# Design review of an antibody Fv against a bacterial cytoplasmic protein

## The starting design and how it sat

The starting design was an antibody Fv directed at a bacterial cytoplasmic protein. Every structure was a model, and gains, losses and ties in binding were assessed by computation, not measured.

Target sequence: MPDYIDAHEFSSNHKEQLSKDKICGCFYCLKIYNPNEIEEWIKDINGTAICPYCGIDSVIGESSGYSITVEFLSKMKKYWF

Starting Fv: VH: QVQLVQSGAEVKKPGSSVKVSCKASGYDLTDFITHWVRQAPGQGLEWIGYIFPYDGKTEYNQKFKDKATITADESTNTAYMELSSLRSEDTAVYYCARLHYADDYWGQGTLVTVSS VL: DIQMTQSPSTLSASVGDRVTITCSASSSINFLHWYQQKPGKAPKLLIYTNDDLESGVPARFSGSGSGTEFTLTISSLQPDDFATYYCHQDENGRLTFGQGTKVEVK

Predicted complex (target, then binder):
Amino acid sequence: MPDYIDAHEFSSNHKEQLSKDKICGCFYCLKIYNPNEIEEWIKDINGTAICPYCGIDSVIGESSGYSITVEFLSKMKKYWF
Amino acid sequence: QVQLVQSGAEVKKPGSSVKVSCKASGYDLTDFITHWVRQAPGQGLEWIGYIFPYDGKTEYNQKFKDKATITADESTNTAYMELSSLRSEDTAVYYCARLHYADDYWGQGTLVTVSS
Amino acid sequence: DIQMTQSPSTLSASVGDRVTITCSASSSINFLHWYQQKPGKAPKLLIYTNDDLESGVPARFSGSGSGTEFTLTISSLQPDDFATYYCHQDENGRLTFGQGTKVEVK
């Protein structure tokens, strides 16, 4: 499968991983930022980030192993949205 | 090996236009944003805009919105920047670049000289 | 767009000196990058995302800062380091550069 399809599994239940990341991005609004800007979390088993700019639970961090770039996020957006 | 090769130097008269090419090799131009940056003699770097051919999106520095037109030809793996209504202040070296965190690639630059 | 202001514009230094260049953003940004440029050459990336050293860049280069204030430091200036340095930001995919800092021989 293309890597931007496989990456989706790293967009939920990822609060601990995101807390260690320097870089994350939202594949809905395409903004890239430091995870310390995240203020709202879905209270699921491990915590799922809500994008502080658009309010969608579509945040992926660098700890996923994928490059957090506008290019990559744009491909995710096109597929998932 | 990733490489960006630009077209050669141009000498232009005020009021004319110029189209600078940027041929990518070693990767598919469609998958990456290509930026254009200029540098007037003895001056700093100035961002012009970008194209992302994957979705056709362009963005422009407001200063260049009515001056520059950025396009891409995916069949030749080449990005283009056209400058219109040239003035002497447009004399600069123009760069194309793929800027991707640690993966940073620049063309060699194209000198555009605008003089009467 | 976010304006980047570098200080100083020109810096005279000797080999072995500690060199510090600052960059201020007009509003808070997430990530700041540093470039080195020598005459007739394209810019060369030194530091990305505030403090990450590009491959092949000597360890005497370091970056720091967050928010609106950022610093490039050369711990012990070498002959190869006489060049012009630019900061740049890419918030929301829109780039702006500092005006540059020329580091020249004292």

Numbering is sequential along each chain; Fv residues are marked VH or VL, and unmarked ones belong to the target.

VH covered a helical face, with VH Ile33, Phe52 and Tyr54 lying along the stretch from Val70 to Lys78 and VH Asp31 pairing with Lys75. CDR-H3 set VH His100 and Tyr101 against Ile23, Ile68 and Thr69. VL met the strand from Lys31 to Tyr33 and neighbouring loops, where VL Asp51 and Asp52 formed salt bridges to Lys22.

Each candidate was made from, and compared with, the best design so far, called the template.

## The strand and the heavy-chain loops

VL Phe31→Tyr left the predicted hold on the target looser than the template's. The phenylalanine had rested against Lys22, Ile23, Ile32 and Tyr33. Tyrosine kept most of that packing and hydrogen-bonded to the backbone of Lys22, Tyr33 and Asn34. Those bonds may not have repaid the cost of stripping water from the hydroxyl.

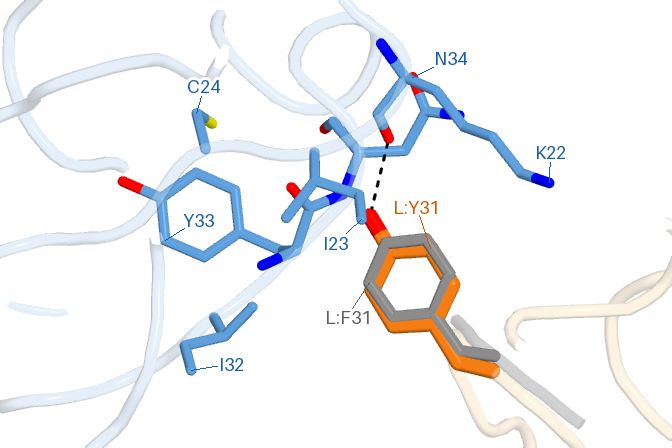
VL Phe31→Tyr near Lys22, Ile23, Ile32, Tyr33 and Asn34, with the old side chain gray, the new one orange and target residues blue. The close-ups each come from a single predicted structure, whose polar contacts are dashed; only those that persist from model to model count as bonds in the text.

Bearing VH Tyr54→Ser, VH Tyr101→Leu and VL Thr49→Asp, the Fv was predicted to bind far less strongly. VH Tyr54 had lain against Lys75 and Lys78, VH Tyr101 against Ile23, Ile68 and Thr69, and VL Thr49 had hydrogen-bonded to Lys22. No reliable pose emerged, and the loss could not be assigned to one edit.

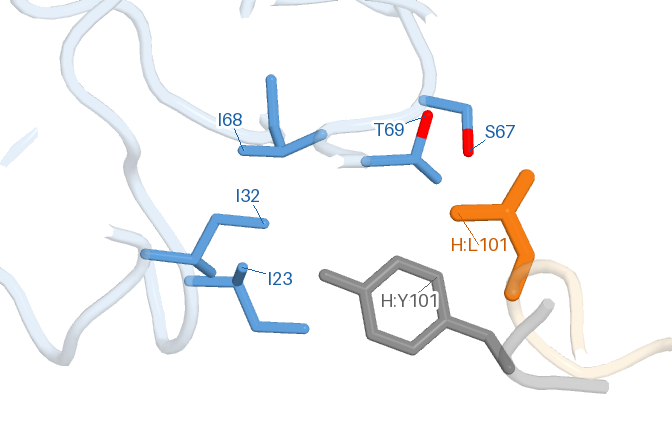
VH Tyr101→Leu overlaid on the template's pose, near Ile23, Ile68 and Thr69.

The VH His100→Tyr candidate was classed as affinity-lowering in the prediction. Histidine had hydrogen-bonded to Thr69, whereas tyrosine only leaned on Ser67, Thr69 and Glu71. Next door, VH Tyr101 lost its packing against Ile23 and Ile68, suggesting that the larger ring disturbed the loop.

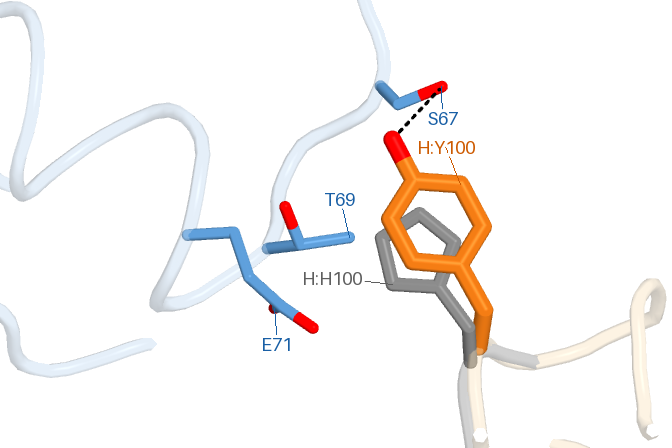
VH His100→Tyr beside Ser67, Thr69 and Glu71.

VL Asn30→His pushed computed binding downward. Histidine preserved the packing on Tyr33 and the hydrogen bond to Glu37, but traded a bond to the Asn34 backbone for one to Tyr53. VH Asp31 also lost its packing against Lys75. A short side chain may have been better placed to reach the strand's backbone.

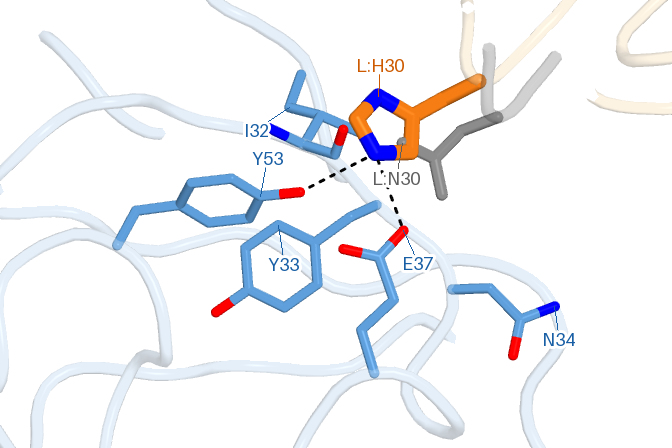
VL Asn30→His among Tyr33, Asn34, Glu37 and Tyr53.

## The helix and its flanks

When introduced into the template, VH Phe52→Trp severely impaired predicted binding. The phenylalanine had sat against Glu71 and Ser74, and the candidate could not be placed with confidence. An indole was perhaps too bulky for that spot on the helix.

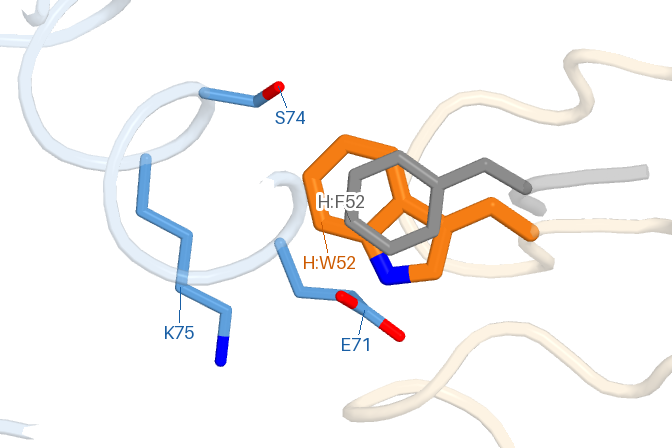
VH Phe52→Trp by Glu71, Ser74 and Lys75.

VH Tyr54→Ile left the modelled grip much looser, with no dependable pose. A flat aromatic ring suits the long aliphatic stems of Lys75 and Lys78, and the shorter, branched isoleucine probably could not cover them.

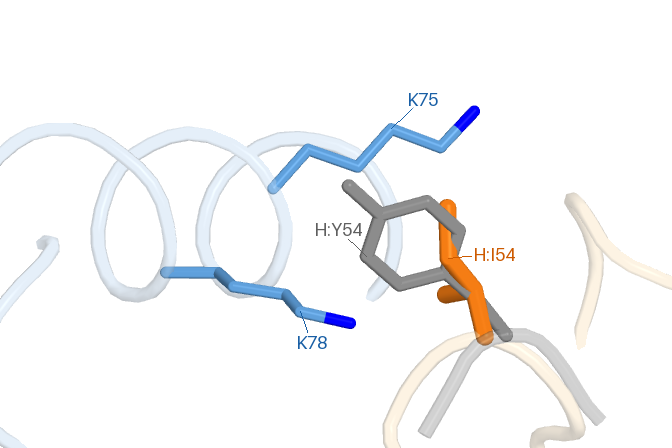
VH Tyr54→Ile superposed on the template's pose, beside Lys75 and Lys78.

With VH His100→Tyr, VH Tyr101→Asp and VL Asn30→Ser, the Fv was expected to bind far more weakly. Its position on the target was unresolved. The first edit had already been unfavourable alone, the second put a charge where a ring had met Ile23 and Ile68, and the third shortened the partner of Asn34 and Glu37. Their separate shares remained unknown.

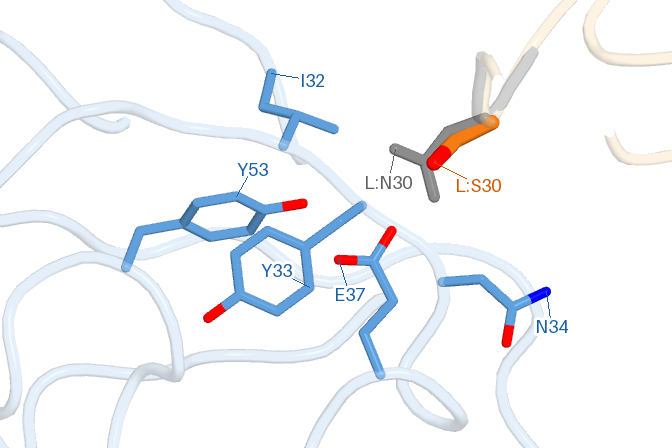
VL Asn30→Ser overlaid on the template's pose, near Tyr33, Asn34 and Glu37.

## The Lys31 edge and the polar contacts of VH

VL Asn92→Trp was predicted to be affinity-enhancing and became the template. Asparagine had offered a hydrogen bond to Lys31. Tryptophan instead spread over Cys29, Lys31 and Tyr53, while VL Glu91 gained a salt bridge to Lys31. The lysine apparently benefited from having both its stem covered and its charge paired.

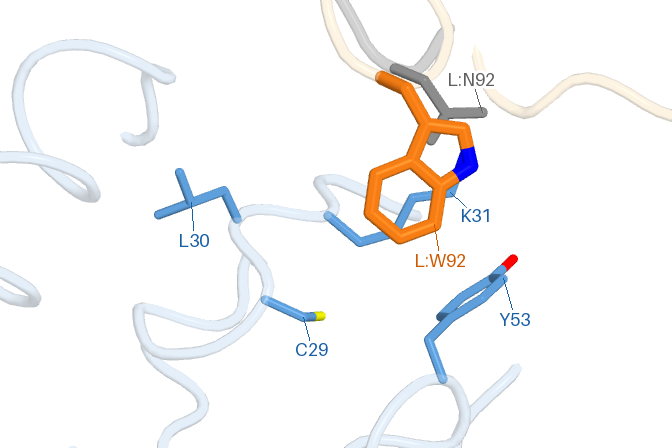
VL Asn92→Trp against Cys29, Leu30, Lys31 and Tyr53.

VH Asp31→Gln drove predicted binding sharply downward. The aspartate had formed a salt bridge with Lys75, which a neutral amide cannot do. No trustworthy pose remained, suggesting that this charge pair helped anchor VH.

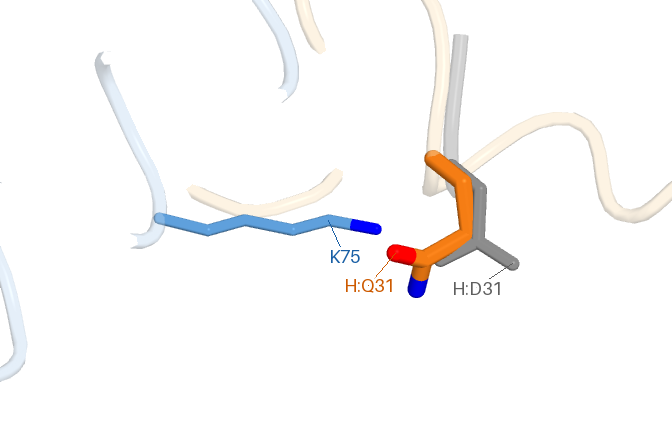
VH Asp31→Gln laid over the template's pose, next to Lys75.

Once introduced, VH His100→Asn improved computed binding and was carried forward. Asparagine still rested on Thr69, but hydrogen-bonded to Glu71 instead of the threonine. Together with the tyrosine result, this suggested a place for a compact donor facing the carboxylate.

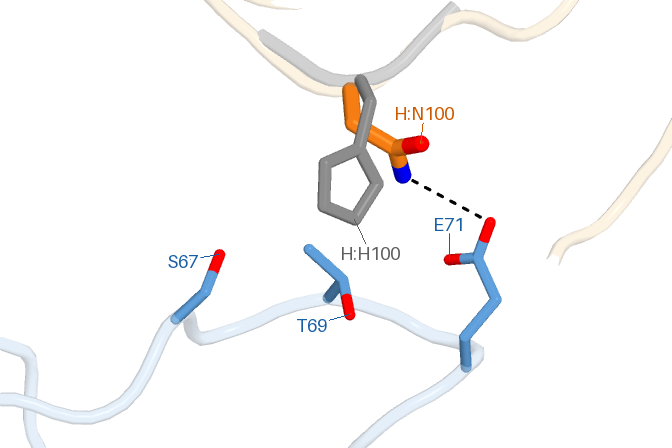
VH His100→Asn near Ser67, Thr69 and Glu71.

VH Leu29→Ile, VL Glu54→Gln and VL Trp92→Leu together tightened the predicted hold, and all entered the template. The first two positions had no steady contact with the target before or after. VL Leu92 lay against Leu30 and Lys31, giving up Cys29 and Tyr53, while VL Asn30 exchanged its bonds to Asn34 and Glu37 for one to the Ile32 backbone. Leucine against leucine was a plausible fit, but no candidate isolated its contribution.

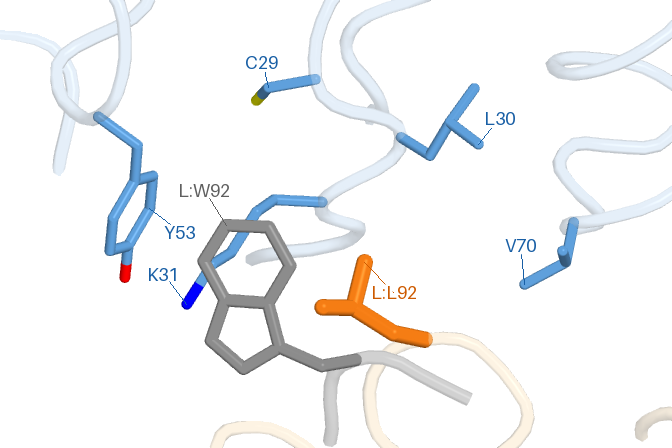
VL Trp92→Leu by Cys29, Leu30, Lys31 and Tyr53.

## Across the VH and VL faces

Carrying VH Ile33→Gln, VH Phe52→Arg and VL Leu92→Ser, the Fv bound far less strongly in the model. VH Ile33 and Phe52 had covered the helix around Glu71, and VL Leu92 the strand. The Fv now sat differently: the glutamine grazed Lys31 and Tyr53, the arginine bonded to the Tyr53 backbone, and the serine brushed Glu37 and Tyr53. Making these hydrophobic side chains polar together probably removed support for the original pose.

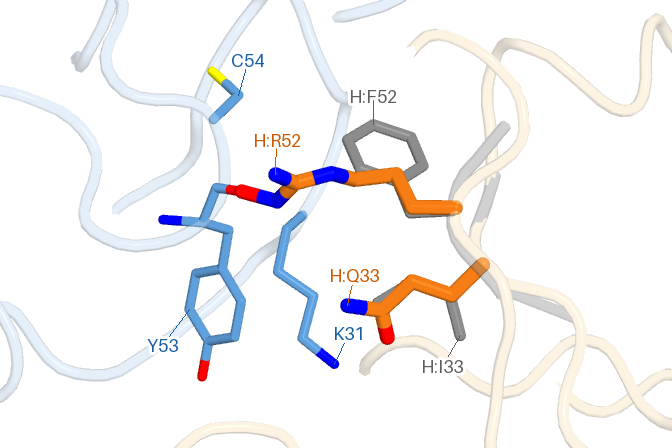
VH Phe52→Arg and VH Ile33→Gln near Lys31, Tyr53 and Cys54, with the template overlaid on the new pose.

The candidate combining VH Phe32→Tyr, VH Asn100→His and VL Phe31→Tyr was computed to be strongly affinity-lowering. Either ring at VH 32 only skimmed Glu71, and VH His100 lacked asparagine's bond to it. VL Tyr31 regained the backbone bonds seen earlier but lost Ile23, and VL Thr49 lost its bond to Lys22. The latter two edits each restored a residue that had fared worse in a single comparison.

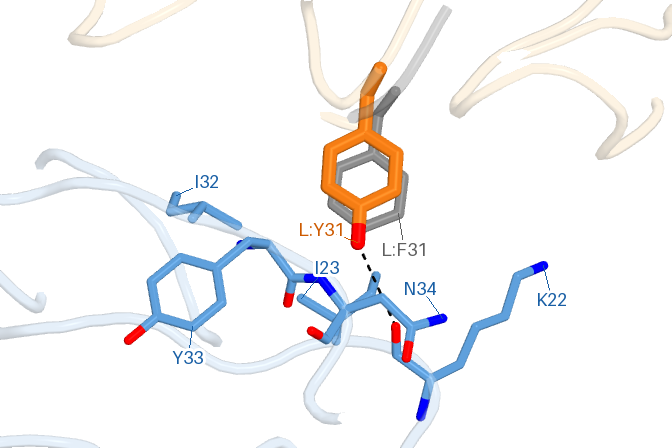
VL Phe31→Tyr among Lys22, Ile23, Ile32, Tyr33 and Asn34.

VH Asp31→Ser, VL Phe31→Leu and VL Thr49→Met sent expected binding steeply downward, leaving no credible pose. The edits removed the charge facing Lys75 and the ring against Ile23, Ile32 and Tyr33, and replaced a residue whose backbone had bonded to Lys22. The charge loss echoed the glutamine candidate, though any of them could have contributed.

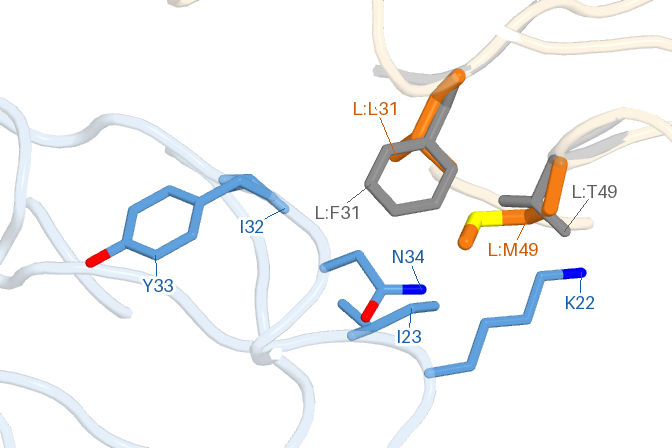
VL Phe31→Leu and VL Thr49→Met superposed on the template's pose, near Lys22, Ile23, Ile32 and Tyr33.

Introduced together, VH Phe32→Tyr, VH Asn100→His and VL Leu92→Tyr greatly impaired modelled binding. VL Tyr92 met Leu30 and Lys31 as leucine had, and VH Tyr32 hardly reached Glu71. The evident loss was again the bond from VH 100 to Glu71, but the contacts did not fully explain so large a drop.

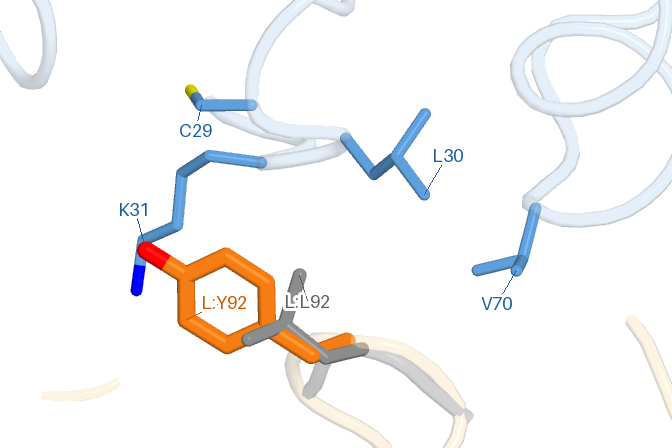
VL Leu92→Tyr beside Cys29, Leu30, Lys31 and Val70.

## The CDR-L1 and CDR-H1 contacts

VL Phe31→Leu alone left the predicted hold looser. Leucine kept Ile23 and Ile32 but no longer reached Tyr33. Taken with the tyrosine result, this suggested that the site preferred the reach of a ring without a polar tip.

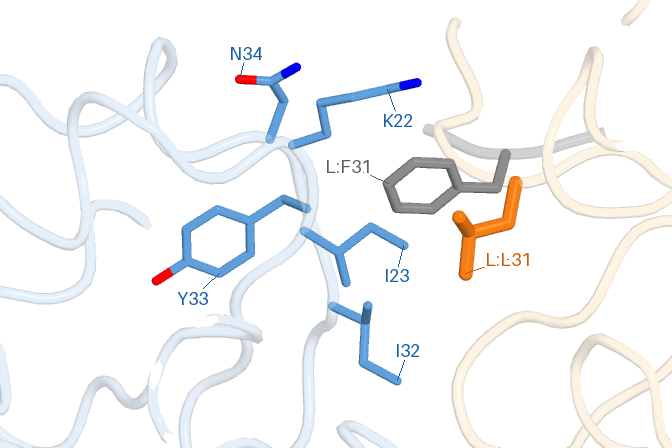
VL Phe31→Leu near Ile23, Ile32 and Tyr33.

Bearing VH Phe32→Leu, the Fv was predicted to bind with about the same strength, and the template stood. Leucine settled against Glu71, which phenylalanine had only grazed, but that extra contact apparently added little.

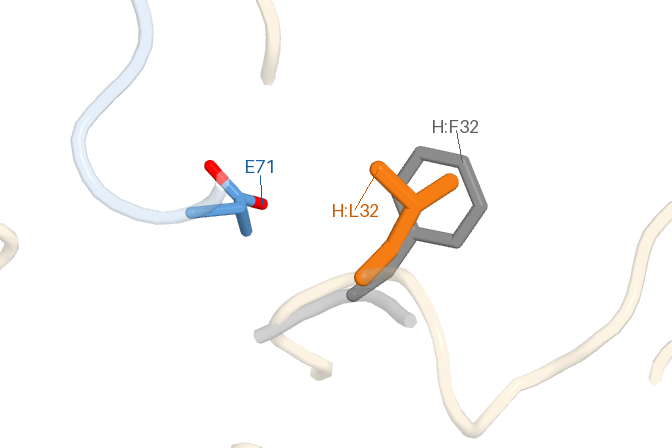
VH Phe32→Leu next to Glu71.

VL Asn30→Asp was classed as roughly affinity-preserving in the prediction and was not adopted. Aspartate stayed against Tyr33 and bonded to the backbone of Asn34 instead of Ile32. It also brought a negative charge near Glu37, which may have offset any benefit.

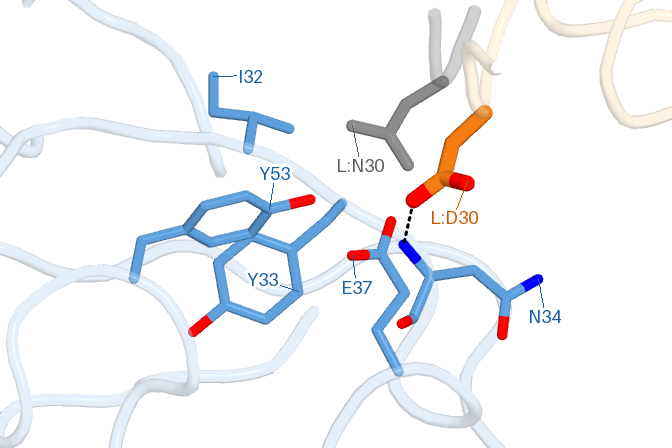
VL Asn30→Asp among Ile32, Tyr33, Asn34 and Glu37.

## What the target wanted

The best design carried VH Leu29→Ile, VH His100→Asn, VL Glu54→Gln and VL Asn92→Leu. It was predicted to bind far better than the start, with a confidently modelled interface.

Best Fv: VH: QVQLVQSGAEVKKPGSSVKVSCKASGYDITDFITHWVRQAPGQGLEWIGYIFPYDGKTEYNQKFKDKATITADESTNTAYMELSSLRSEDTAVYYCARLNYADDYWGQGTLVTVSS VL: DIQMTQSPSTLSASVGDRVTITCSASSSINFLHWYQQKPGKAPKLLIYTNDDLQSGVPARFSGSGSGTEFTLTISSLQPDDFATYYCHQDELGRLTFGQGTKVEVK

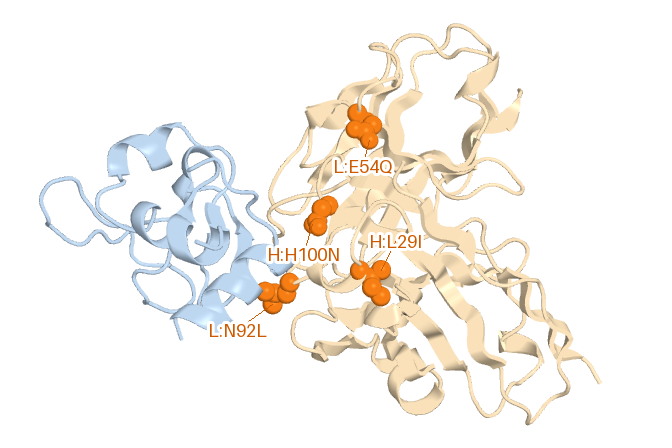
The whole complex, with the target pale blue, the Fv pale orange and side chains differing from the start as orange spheres.

On the helix, the predictions favoured an acidic VH Asp31 opposite Lys75, VH Phe52 against Glu71, Ser74 and Lys75, and VH Tyr54 across Lys75 and Lys78, where it also hydrogen-bonded to Tyr4. A compact donor, VH Asn100, suited Glu71. Along the strand they favoured a plain aromatic ring at VL 31, a short polar residue at VL 30, and a hydrophobic leucine or tryptophan at VL 92 over Lys31.

VH Ile33, VH Tyr101 and VL Thr49 kept their places at the interface but were changed only in combinations, so their individual importance was unsettled. The salt bridges from VL Asp51 and Asp52 to Lys22 persisted untested, and VH 32 tolerated leucine.

The predictions argued most strongly against neutralising VH Asp31, enlarging VH Phe52 or removing the ring of VH Tyr54. They also disfavoured rings at VH 100, histidine at VL 30, and either adding a hydroxyl or losing the ring at VL 31.